The target is a transcriptional regulator from Anoxybacillus; the sequence shown may be only one domain of it.

Target sequence: MKFASKSEEIKFYVLEFLADGQEHSREEIKEYVMKRASHSDFTEGTFAGSLYDLAQRKKIESVRRGVYRINDIRNQDAHHKDYDPQKETLHDKCVAILNNTIKELRQTANEIDILDVSQEDLRLITQIKEVISSLQRHIQSFEK

Starting binder, a nanobody numbered sequentially from its first residue: EVQLVESGGGLVQAGGSLRLSCVASGITIYFLPIAWYRQPPGNERDWVATISDEFIKYADSVKGRFTVSRDNAKNTLYLQMNSLEPEDTATYYCWDPINQIWGQGTLVTVSS

A model of the two together, with the target as the first chain:
Amino acid sequence: MKFASKSEEIKFYVLEFLADGQEHSREEIKEYVMKRASHSDFTEGTFAGSLYDLAQRKKIESVRRGVYRINDIRNQDAHHKDYDPQKETLHDKCVAILNNTIKELRQTANEIDILDVSQEDLRLITQIKEVISSLQRHIQSFEK
Amino acid sequence: EVQLVESGGGLVQAGGSLRLSCVASGITIYFLPIAWYRQPPGNERDWVATISDEFIKYADSVKGRFTVSRDNAKNTLYLQMNSLEPEDTATYYCWDPINQIWGQGTLVTVSS
Repeated sequence: MKFASKSEEIKFYVLEFLADGQEHSREEIKEYVMKRASHSDFTEGTFAGSLYDLAQRKKIESVRRGVYRINDIRNQDAHHKDYDPQKETLHDKCVAILNNTIKELRQTANEIDILDVSQEDLRLITQIKEVISSLQRHIQSFEK
Repeated sequence: EVQLVESGGGLVQAGGSLRLSCVASGITIYFLPIAWYRQPPGNERDWVATISDEFIKYADSVKGRFTVSRDNAKNTLYLQMNSLEPEDTATYYCWDPINQIWGQGTLVTVSS
């Protein structure tokens, strides 16, 4: 099956793996997704963002640090069953790209040595922070 | 509009067999992982089996006795249950974890 994005593919296989209702470590989940997905080169950020989104939408739950299972409280929330992988949206693709971009911008800004930073570098760091803040606002508006 | 409807439950003697059906509408199940769960009276739901396009997995308690199959032309999932034991008494559900859709369930009672 072809997926519209790396995030859609990751989420599909995460849910497939957790369909047994058992607790699984983050590492077990990642290994399964890497084996099944055609995009074994996905970044840690894309994988982490996909788990975060599934948990935020109450599709999975973190039982404890680094351990997940399917969220089965859905008997009370039957009306929240709107997720459809065939309807993988531009929204999911954009969120994954933006989260990964934020991660890379933060990492780049953190590489600057504060004791040897130029005025131009300080200006650039400020601009990067503004871009990150803007991207975060857009991500939040996409979820509404 | 998306529905899963189970059927085929009933009363059966220990050692007997039943075949359950799960008919899907509003979605095509061929690509989707679909699971069977069961809920014994007064207990929480237990995983029974999962079928996907690449694998079929079973809970240890049912391995060798239960078989899942799929008829894509009928958009239907089957659970063949053999060598039934009183402990298999439960309401059986099919579940689409991707769309998070449960069926209404079908009751299986195994008498000794």

Every structure and every change in binding described here is a computer prediction, and none has been confirmed by measurement.

## Candidate 1: F31D/S52A/K57R

The first template is the starting binder. F31, in CDR1, packs against the target's M1. S52, in CDR2, lies against the target's E16, and K57, also in CDR2, only grazes F17. The changes swap an aromatic for an acid, trim a hydroxyl, and exchange one positive side chain for another.

The candidate is predicted to strengthen binding, and it becomes the template. The binder shifts on the target. R57 now forms a salt bridge with D20, hydrogen-bonds to the backbone of F17 and packs on both residues. D31 merely brushes F12, while A52 stays against E16. The binder's E54 and F55 lose their packing on R36 and E16. Arginine's charge and hydrogen-bonding capacity probably help beside D20, though the three changes are not separated.

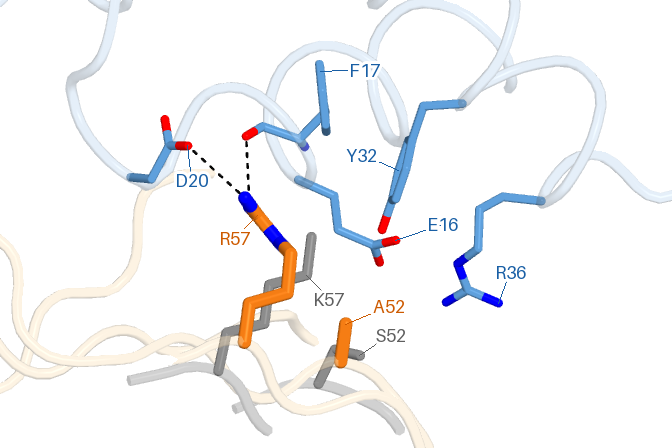
Close-up of K57R and S52A with target residues E16, F17, D20, Y32 and R36; the old side chains are gray, the new ones orange and the target's residues blue. Each close-up shows one of several predicted models, with close polar atoms joined by dashes; a bond that most other predictions lack is treated as absent in the text.

## Candidate 2: F55Q/R57M/P97I

Two changes fall in CDR2 and one in CDR3. F55 lightly touches the target's R36. R57 holds D20 and F17 as just described, and P97 packs on A19. Methionine is long like arginine but uncharged; glutamine is polar where phenylalanine is not; isoleucine is bulkier than proline.

This candidate is predicted to weaken binding severely, so the template stays. The model no longer settles on a reliable placement for the binder, which leaves no new contacts to interpret. One likely contributor is R57M, since methionine cannot form a salt bridge with D20.

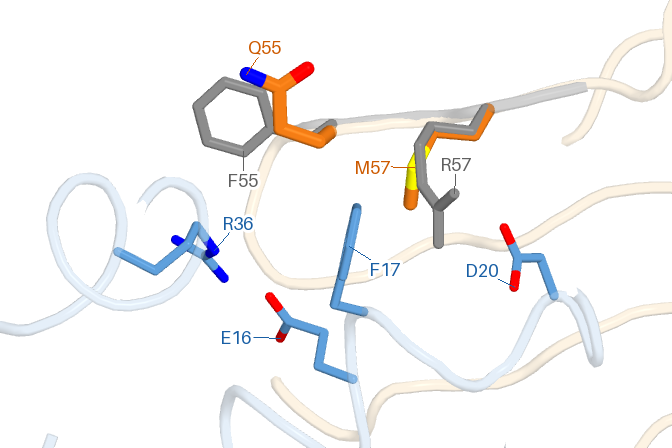
Close-up of R57M and F55Q, laid onto the earlier design's pose, with target residues E16, F17, D20 and R36.

## Candidate 3: P33L/F55S/I98L

P33, in CDR1, packs on the target's F12 and E16. F55 lightly touches R36, and I98, in CDR3, packs on F12 and L15. Leucine at 33 adds greasy surface, leucine at 98 rearranges it, and serine at 55 replaces a large ring with a small polar group.

The calculation strongly disfavors the combination, and the template is kept. Yet the modelled contacts look respectable. L33 reaches F12, L15 and E16; S55 hydrogen-bonds to E16; L98 keeps its packing and adds a hydrogen bond from its own backbone to K59. Against that, the binder's L32 leaves F12, D53 gives up its salt bridge with R36, and R57 no longer packs on D20. These mixed gains and losses do not explain so large a drop.

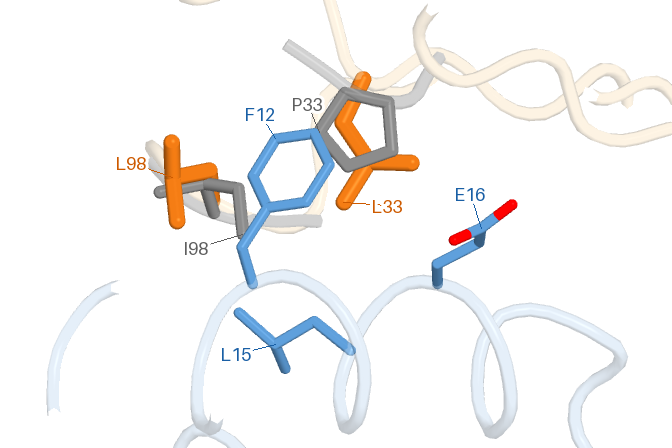
Close-up of I98L and P33L, with the old binder laid onto the new pose, and target residues F12, L15 and E16.

## Candidate 4: D31E/A35M/F55V

D31 lightly touches the target's F12, A35 (also CDR1) lightly touches A19, and F55 does the same with R36. Glutamate keeps the charge of aspartate on a longer arm, methionine is far larger than alanine, and valine is smaller than phenylalanine.

The candidate is predicted to bind much more weakly, and the template is unchanged. No dependable arrangement of the two proteins emerges, so individual contacts cannot be compared. The added bulk of M35 close to A19 may be hard to accommodate, but its companions could matter too.

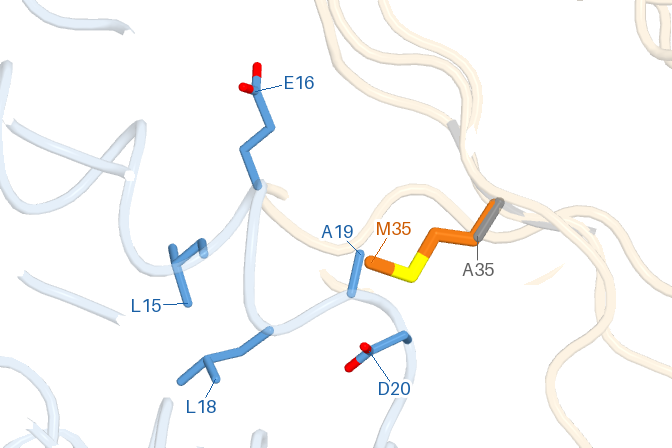
Close-up of A35M, laid onto the earlier design's pose, with target residues L15, E16, L18, A19 and D20.

## Candidate 5: F55L/I98D/Q100A

F55 again has only a light touch on R36. I98 packs on F12 and L15, and Q100, farther along CDR3, grazes K59. The changes keep position 55 greasy, put a negative charge at 98, and remove the polar group at 100.

Binding is predicted to diminish greatly, and the template carries on as before. The model gives no trustworthy pose. A plausible reason is I98D, which would set a charged group against the hydrophobic side chains of F12 and L15.

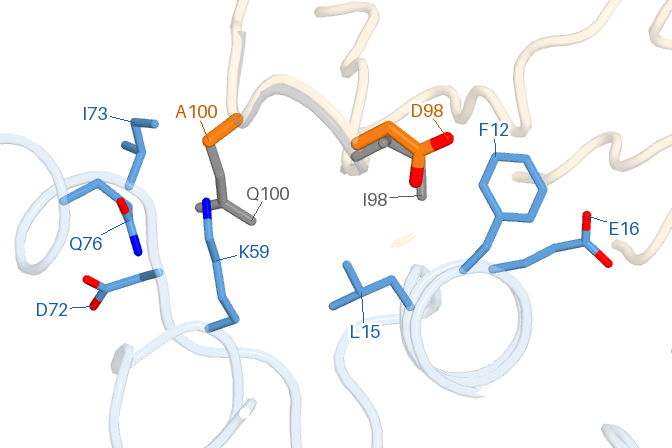
Close-up of Q100A and I98D, laid onto the earlier design's pose, with target residues F12, L15, E16, K59, D72, I73 and Q76.

## Candidate 6: F55H/P97V/Q100N

The same light contacts are in play at F55 with R36 and at Q100 with K59, while P97 packs on A19. Histidine is aromatic but also polar, valine is a compact hydrophobic residue, and asparagine is a shorter relative of glutamine.

The candidate is favored by the calculation and becomes the new template. H55 hydrogen-bonds to R36 and packs on it. V97 covers L15 as well as A19, and the binder's Y37, a framework residue, gains packing on I73. N100 has no steady contact with the target. Histidine's mix of ring and polar group probably suits R36 better than phenylalanine does, although the credit belongs to the set.

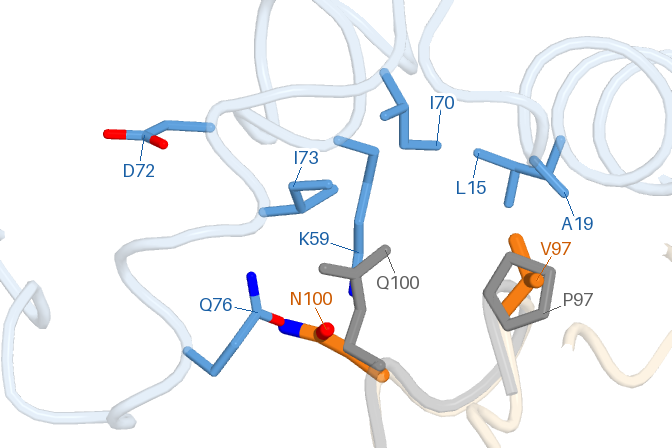
Close-up of P97V and Q100N with target residues L15, A19, K59, I70, D72, I73 and Q76.

## Candidate 7: A52P/D53E/N100G

A52 packs on the target's E16, its CDR2 neighbor D53 forms a salt bridge with R36, and N100 touches nothing steadily. Proline is more rigid than alanine, glutamate is one carbon longer than aspartate, and glycine has no side chain at all.

The candidate is predicted to weaken binding, and the template stands. P52 still packs on E16 and G100 still makes no steady contact. E53, however, loses R36 and lies near E16 instead. Trading an attraction between opposite charges for proximity to a like charge may account for part of the loss.

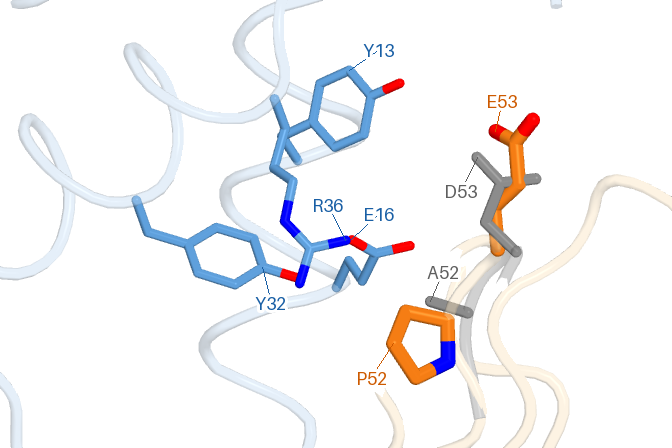
Close-up of A52P and D53E, with the old binder laid onto the new pose, and target residues Y13, E16, Y32 and R36.

## Candidate 8: T50Q/R57T/W95F

T50, in CDR2, lightly touches E16 and A19. R57 keeps its salt bridge with D20 and its hold on F17. W95, in CDR3, packs on I70 and I73. Glutamine is larger than threonine, threonine is shorter than arginine and uncharged, and phenylalanine is a smaller aromatic than tryptophan.

The calculation disfavors this candidate by a wide margin, and the template remains. The predicted complex loses its definition. The missing positive charge at 57 is a reasonable suspect, but the effects of T50Q and W95F cannot be told apart from it.

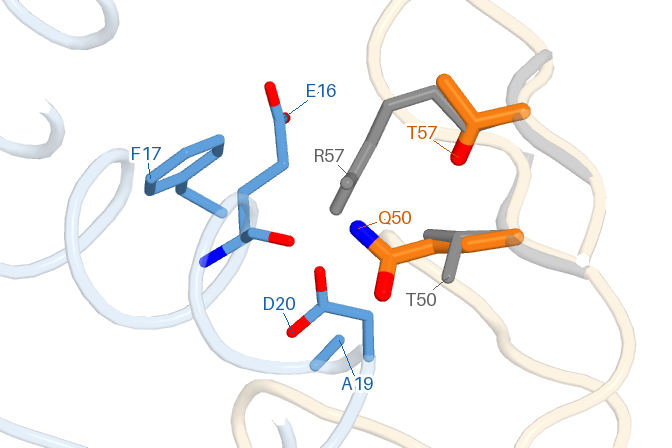
Close-up of R57T and T50Q, laid onto the earlier design's pose, with target residues E16, F17, A19 and D20.

## Candidate 9: D31E/T50N/R57L

D31 now packs on the target's M1, T50 still lightly touches E16 and A19, and R57 makes its usual contacts with F17 and D20. The changes lengthen an acid, replace threonine with a more polar residue, and turn arginine into a purely hydrophobic one.

It is predicted to bind far more weakly, so the template does not move. Again no firm interface can be read from the model. Leucine can pack but cannot pair with the charge on D20, which may be part of the trouble.

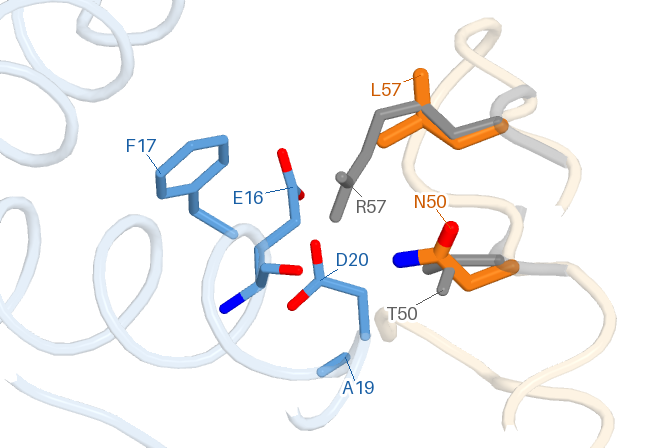
Close-up of R57L and T50N, laid onto the earlier design's pose, with target residues E16, F17, A19 and D20.

## Candidate 10: H55F/R57S/N100R

H55 hydrogen-bonds to R36 and packs on it, R57 holds F17 and D20, and N100 has no steady partner. Phenylalanine restores the starting residue at 55, serine is small and neutral, and arginine brings a long positive side chain to position 100.

Binding is predicted to fall steeply, and the template is retained. The binder's placement becomes uncertain. Two polar interactions are probably lost together: phenylalanine's side chain cannot hydrogen-bond to R36, and serine carries no charge for D20.

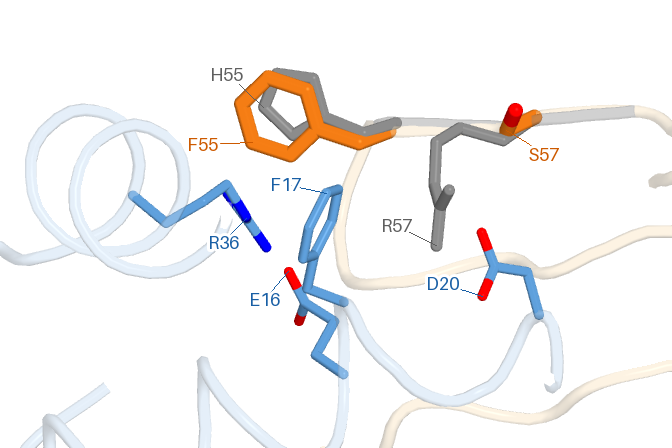
Close-up of R57S and H55F, laid onto the earlier design's pose, with target residues E16, F17, D20 and R36.

## Candidate 11: D31G/L32G/P33N

All three changes sit side by side in CDR1. D31 packs on M1, L32 lightly touches F12, and P33 packs on F12 and E16. Two side chains disappear, and a polar one replaces proline.

The candidate is strongly disfavored by the calculation, leaving the template in place. The pose shifts. N33 hydrogen-bonds to the backbone of F12 and still packs on F12 and E16, while the glycines keep only faint contacts. Elsewhere A52 reaches F12, R57 reaches Y32, and I98 gains a backbone hydrogen bond to K59, but D53 loses R36. Stripping two neighboring side chains may cost more than N33 returns.

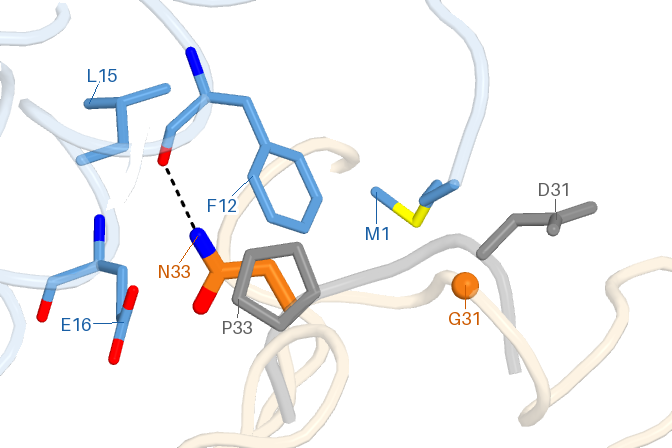
Close-up of P33N and D31G, with the old binder laid onto the new pose, and target residues M1, F12, L15 and E16.

## Candidate 12: Y30K/P33I/I98Q

Y30, in CDR1, has no steady contact. P33 packs on F12 and E16, and I98 on F12 and L15. Lysine adds a charge, isoleucine adds hydrophobic surface, and glutamine makes position 98 polar but not charged.

This candidate is predicted to boost binding and becomes the template. I33 packs on F12, L15 and E16. Q98 keeps F12 and hydrogen-bonds to K59 through its backbone. Y37 gains a hydrogen bond to the backbone of D20, A52 reaches F12, and R57 reaches Y32. The price is D53's salt bridge with R36 and V97's packing on L15. I33 probably helps as a hydrophobic match for F12 and L15, though L33 made the same contacts in candidate 3, so those alone do not decide the matter. K30 still touches nothing steadily.

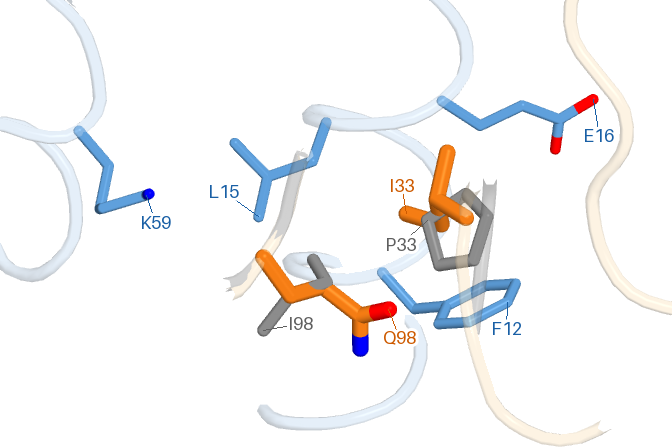
Close-up of P33I and I98Q, with the old binder laid onto the new pose, and target residues F12, L15, E16 and K59.

## Candidate 13: T50N/R57Y/N99D

T50 lightly touches E16 and A19. R57 packs on F17 and Y32, hydrogen-bonds to the backbone of F17 and bridges to D20. N99, in CDR3, grazes K59. Tyrosine offers an aromatic ring in place of arginine's charge, and aspartate adds a negative charge near a lysine.

The candidate is predicted to weaken binding drastically; the template holds. The model cannot place the binder with confidence. Tyrosine could in principle pack and hydrogen-bond, but it cannot supply the positive charge that faces D20, a likely part of the loss.

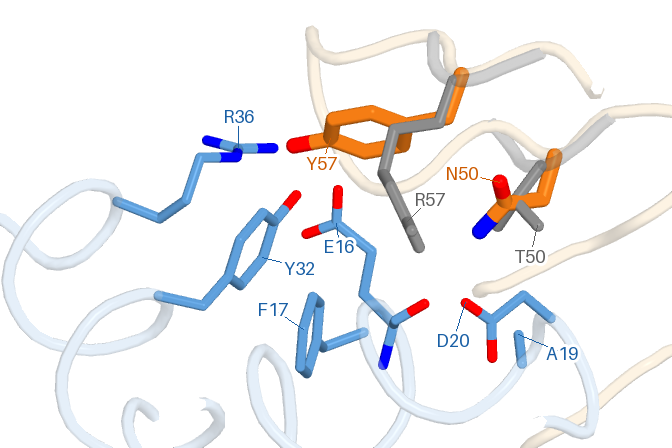
Close-up of R57Y and T50N, laid onto the earlier design's pose, with target residues E16, F17, A19, D20, Y32 and R36.

## Candidate 14: D31E/A52V/V97T

D31 lightly touches F12, A52 packs on F12 and E16, and V97 packs on A19. Glutamate is longer, valine is bulkier than alanine, and threonine is close to valine in size but more polar.

Binding is predicted to be much weaker, and the template is not replaced. The pose shifts. V52 keeps both of its partners and E31 grazes M1 and F12, but T97 now has only faint contact with A19 and I70. Threonine's polarity may suit A19 less well than valine does, yet this small difference does not explain the size of the drop.

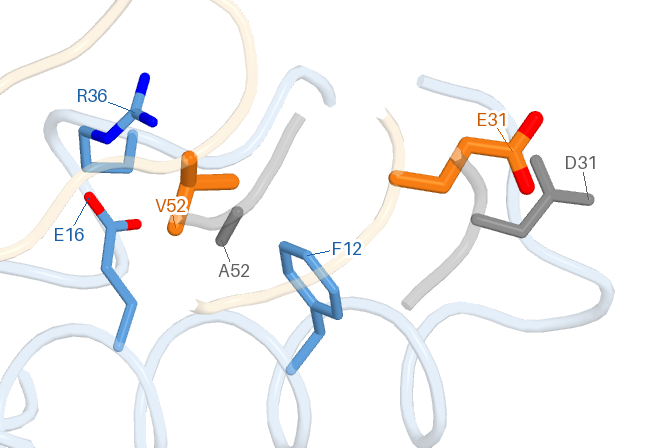
Close-up of A52V and D31E with target residues F12, E16 and R36.

## Candidate 15: T50S/A52I/D53E

The changes cluster in CDR2. T50 grazes E16 and A19, A52 packs on F12 and E16, and D53 lightly touches F12. Serine is slightly smaller than threonine, isoleucine much larger than alanine, and glutamate longer than aspartate.

The candidate is predicted to bind more weakly, so the template stays. Oddly, the pose shows several gains. I52 adds M1 to its partners, E53 packs on M1 and hydrogen-bonds to its backbone, and H55 hydrogen-bonds to Y32. S50 keeps only a light touch on A19, and Y37 loses its hydrogen bond to the backbone of D20. The contacts do not account for the result.

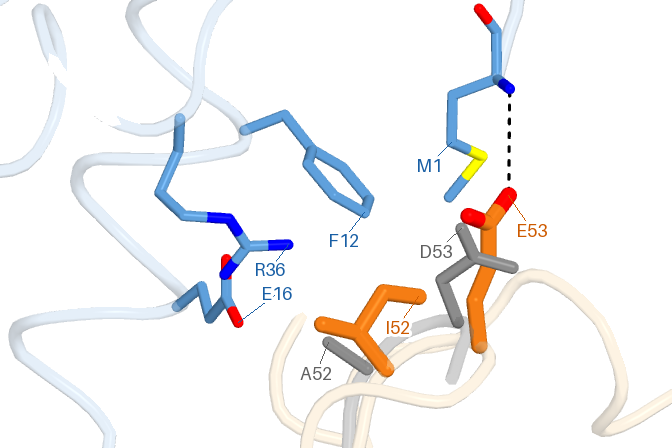
Close-up of A52I and D53E, with the old binder laid onto the new pose, and target residues M1, F12, E16 and R36.

## Candidate 16: I34L/E54D/I56T

I34 lies in CDR1, E54 and I56 in CDR2, and none has a steady contact with the target. The first two changes are conservative; the third replaces a hydrophobic residue with a smaller, more polar one.

Predicted binding is essentially unchanged, and the template is kept. The pose moves a little and D31 packs on M1, but the three new residues still make no steady contact. That probably explains why so little happens.

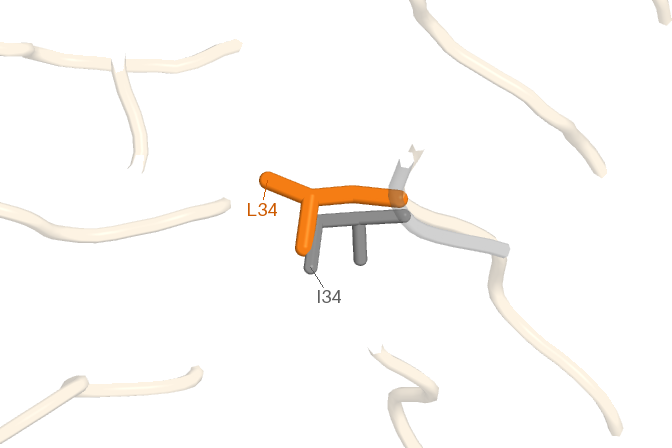
Close-up of I34L, with the old binder laid onto the new pose; no target residue is close enough to be drawn.

## Candidate 17: I33N/A52V/H55R

I33 packs on F12, L15 and E16, A52 on F12 and E16, and H55 on R36. Asparagine is polar where isoleucine is greasy, valine adds bulk, and arginine places a positive charge near another arginine.

The calculation disfavors the candidate heavily, and the template survives. No reliable interface is modelled. Asparagine is probably a poorer match than isoleucine for the hydrophobic F12 and L15, though the other two changes may contribute.

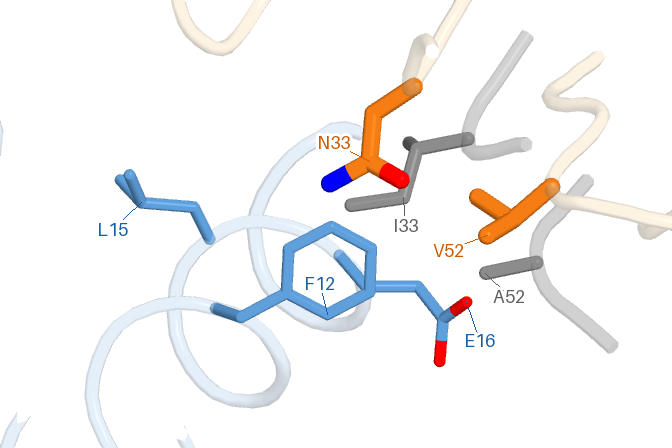
Close-up of I33N and A52V with target residues F12, L15 and E16.

## Candidate 18: H55E/W95V/V97D

H55 packs on R36, W95 on I70 and I73, and V97 on A19. Glutamate would offer R36 an opposite charge, valine is much smaller than tryptophan, and aspartate puts a charge where a hydrophobic residue sat.

It is predicted to bind far more weakly, and the template is left as it was. The model finds no dependable pose. Valine cannot cover I70 and I73 as broadly as tryptophan, and a charge at 97 is a poor match for A19; either may contribute.

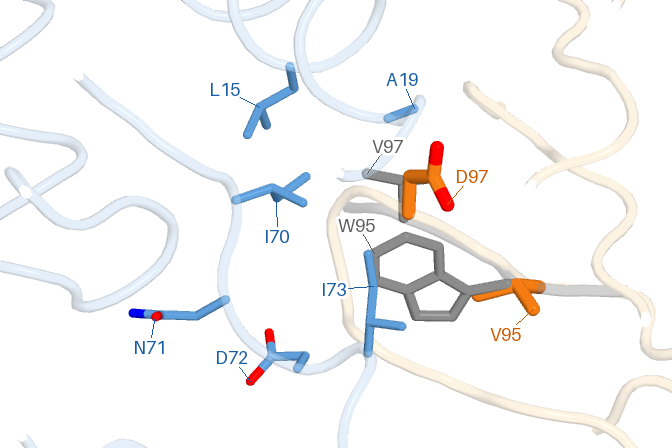
Close-up of V97D and W95V, laid onto the earlier design's pose, with target residues L15, A19, I70, N71, D72 and I73.

## The final design

The best design overall is the template set by candidate 12, which is predicted to bind much more tightly than the starting binder.

Final sequence: EVQLVESGGGLVQAGGSLRLSCVASGITIKDLIIAWYRQPPGNERDWVATIADEHIRYADSVKGRFTVSRDNAKNTLYLQMNSLEPEDTATYYCWDVQNNIWGQGTLVTVSS

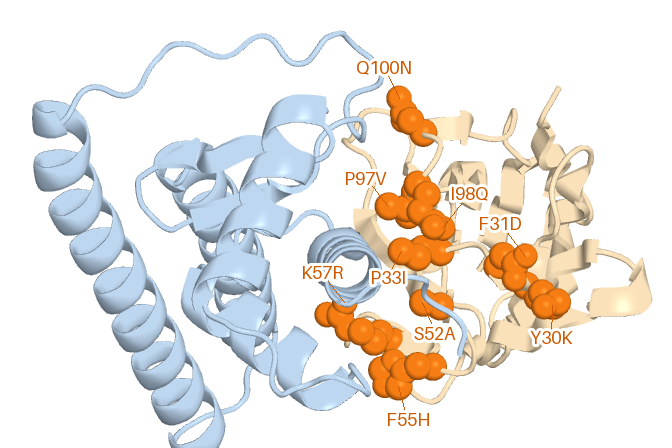
The whole final complex, with the target pale blue, the binder pale orange, and the side chains that differ from the start shown as orange spheres.

## What this target wants from a binder

The predictions favor a binder that combines a greasy center with a few well-placed polar contacts. Because changes came in threes, most of these lessons describe tendencies, not isolated effects.

Position 57 gives the most consistent lesson. Arginine there meets D20, F17 and Y32, and every set that replaced it, whether with methionine, threonine, leucine, serine or tyrosine, is predicted to do much worse. Keep the positive charge.

Around F12 and L15, isoleucine at 33 is favored, while both sets with asparagine there fare badly. The set with leucine also fails, so hydrophobicity alone is no guarantee. At 98, glutamine is accepted and its backbone reaches K59; the sets with aspartate or leucine are not.

At 52, a small alanine is the safe choice, since sets with proline, valine or isoleucine all lose ground. At 55, histidine against R36 is the only replacement for phenylalanine that appears in a favored set. At 97, compact, hydrophobic valine suits A19, whereas sets with isoleucine, threonine or aspartate fall short. W95, packed on I70 and I73, is best left alone, as neither set with a smaller side chain holds up.

N100 hydrogen-bonds to D72 in the final model, and sets with glycine or arginine there do worse. The framework also contributes: Y37 and W102 pack on I73 and hydrogen-bond to the target's backbone, and W47 packs on D20. D53's salt bridge with R36 appears dispensable, since the final design lacks it.

Above all, avoid losing the charge opposite D20, putting charges against the greasy surface, and judging a design by its number of contacts: several candidates with plausible new contacts are still predicted to bind more weakly.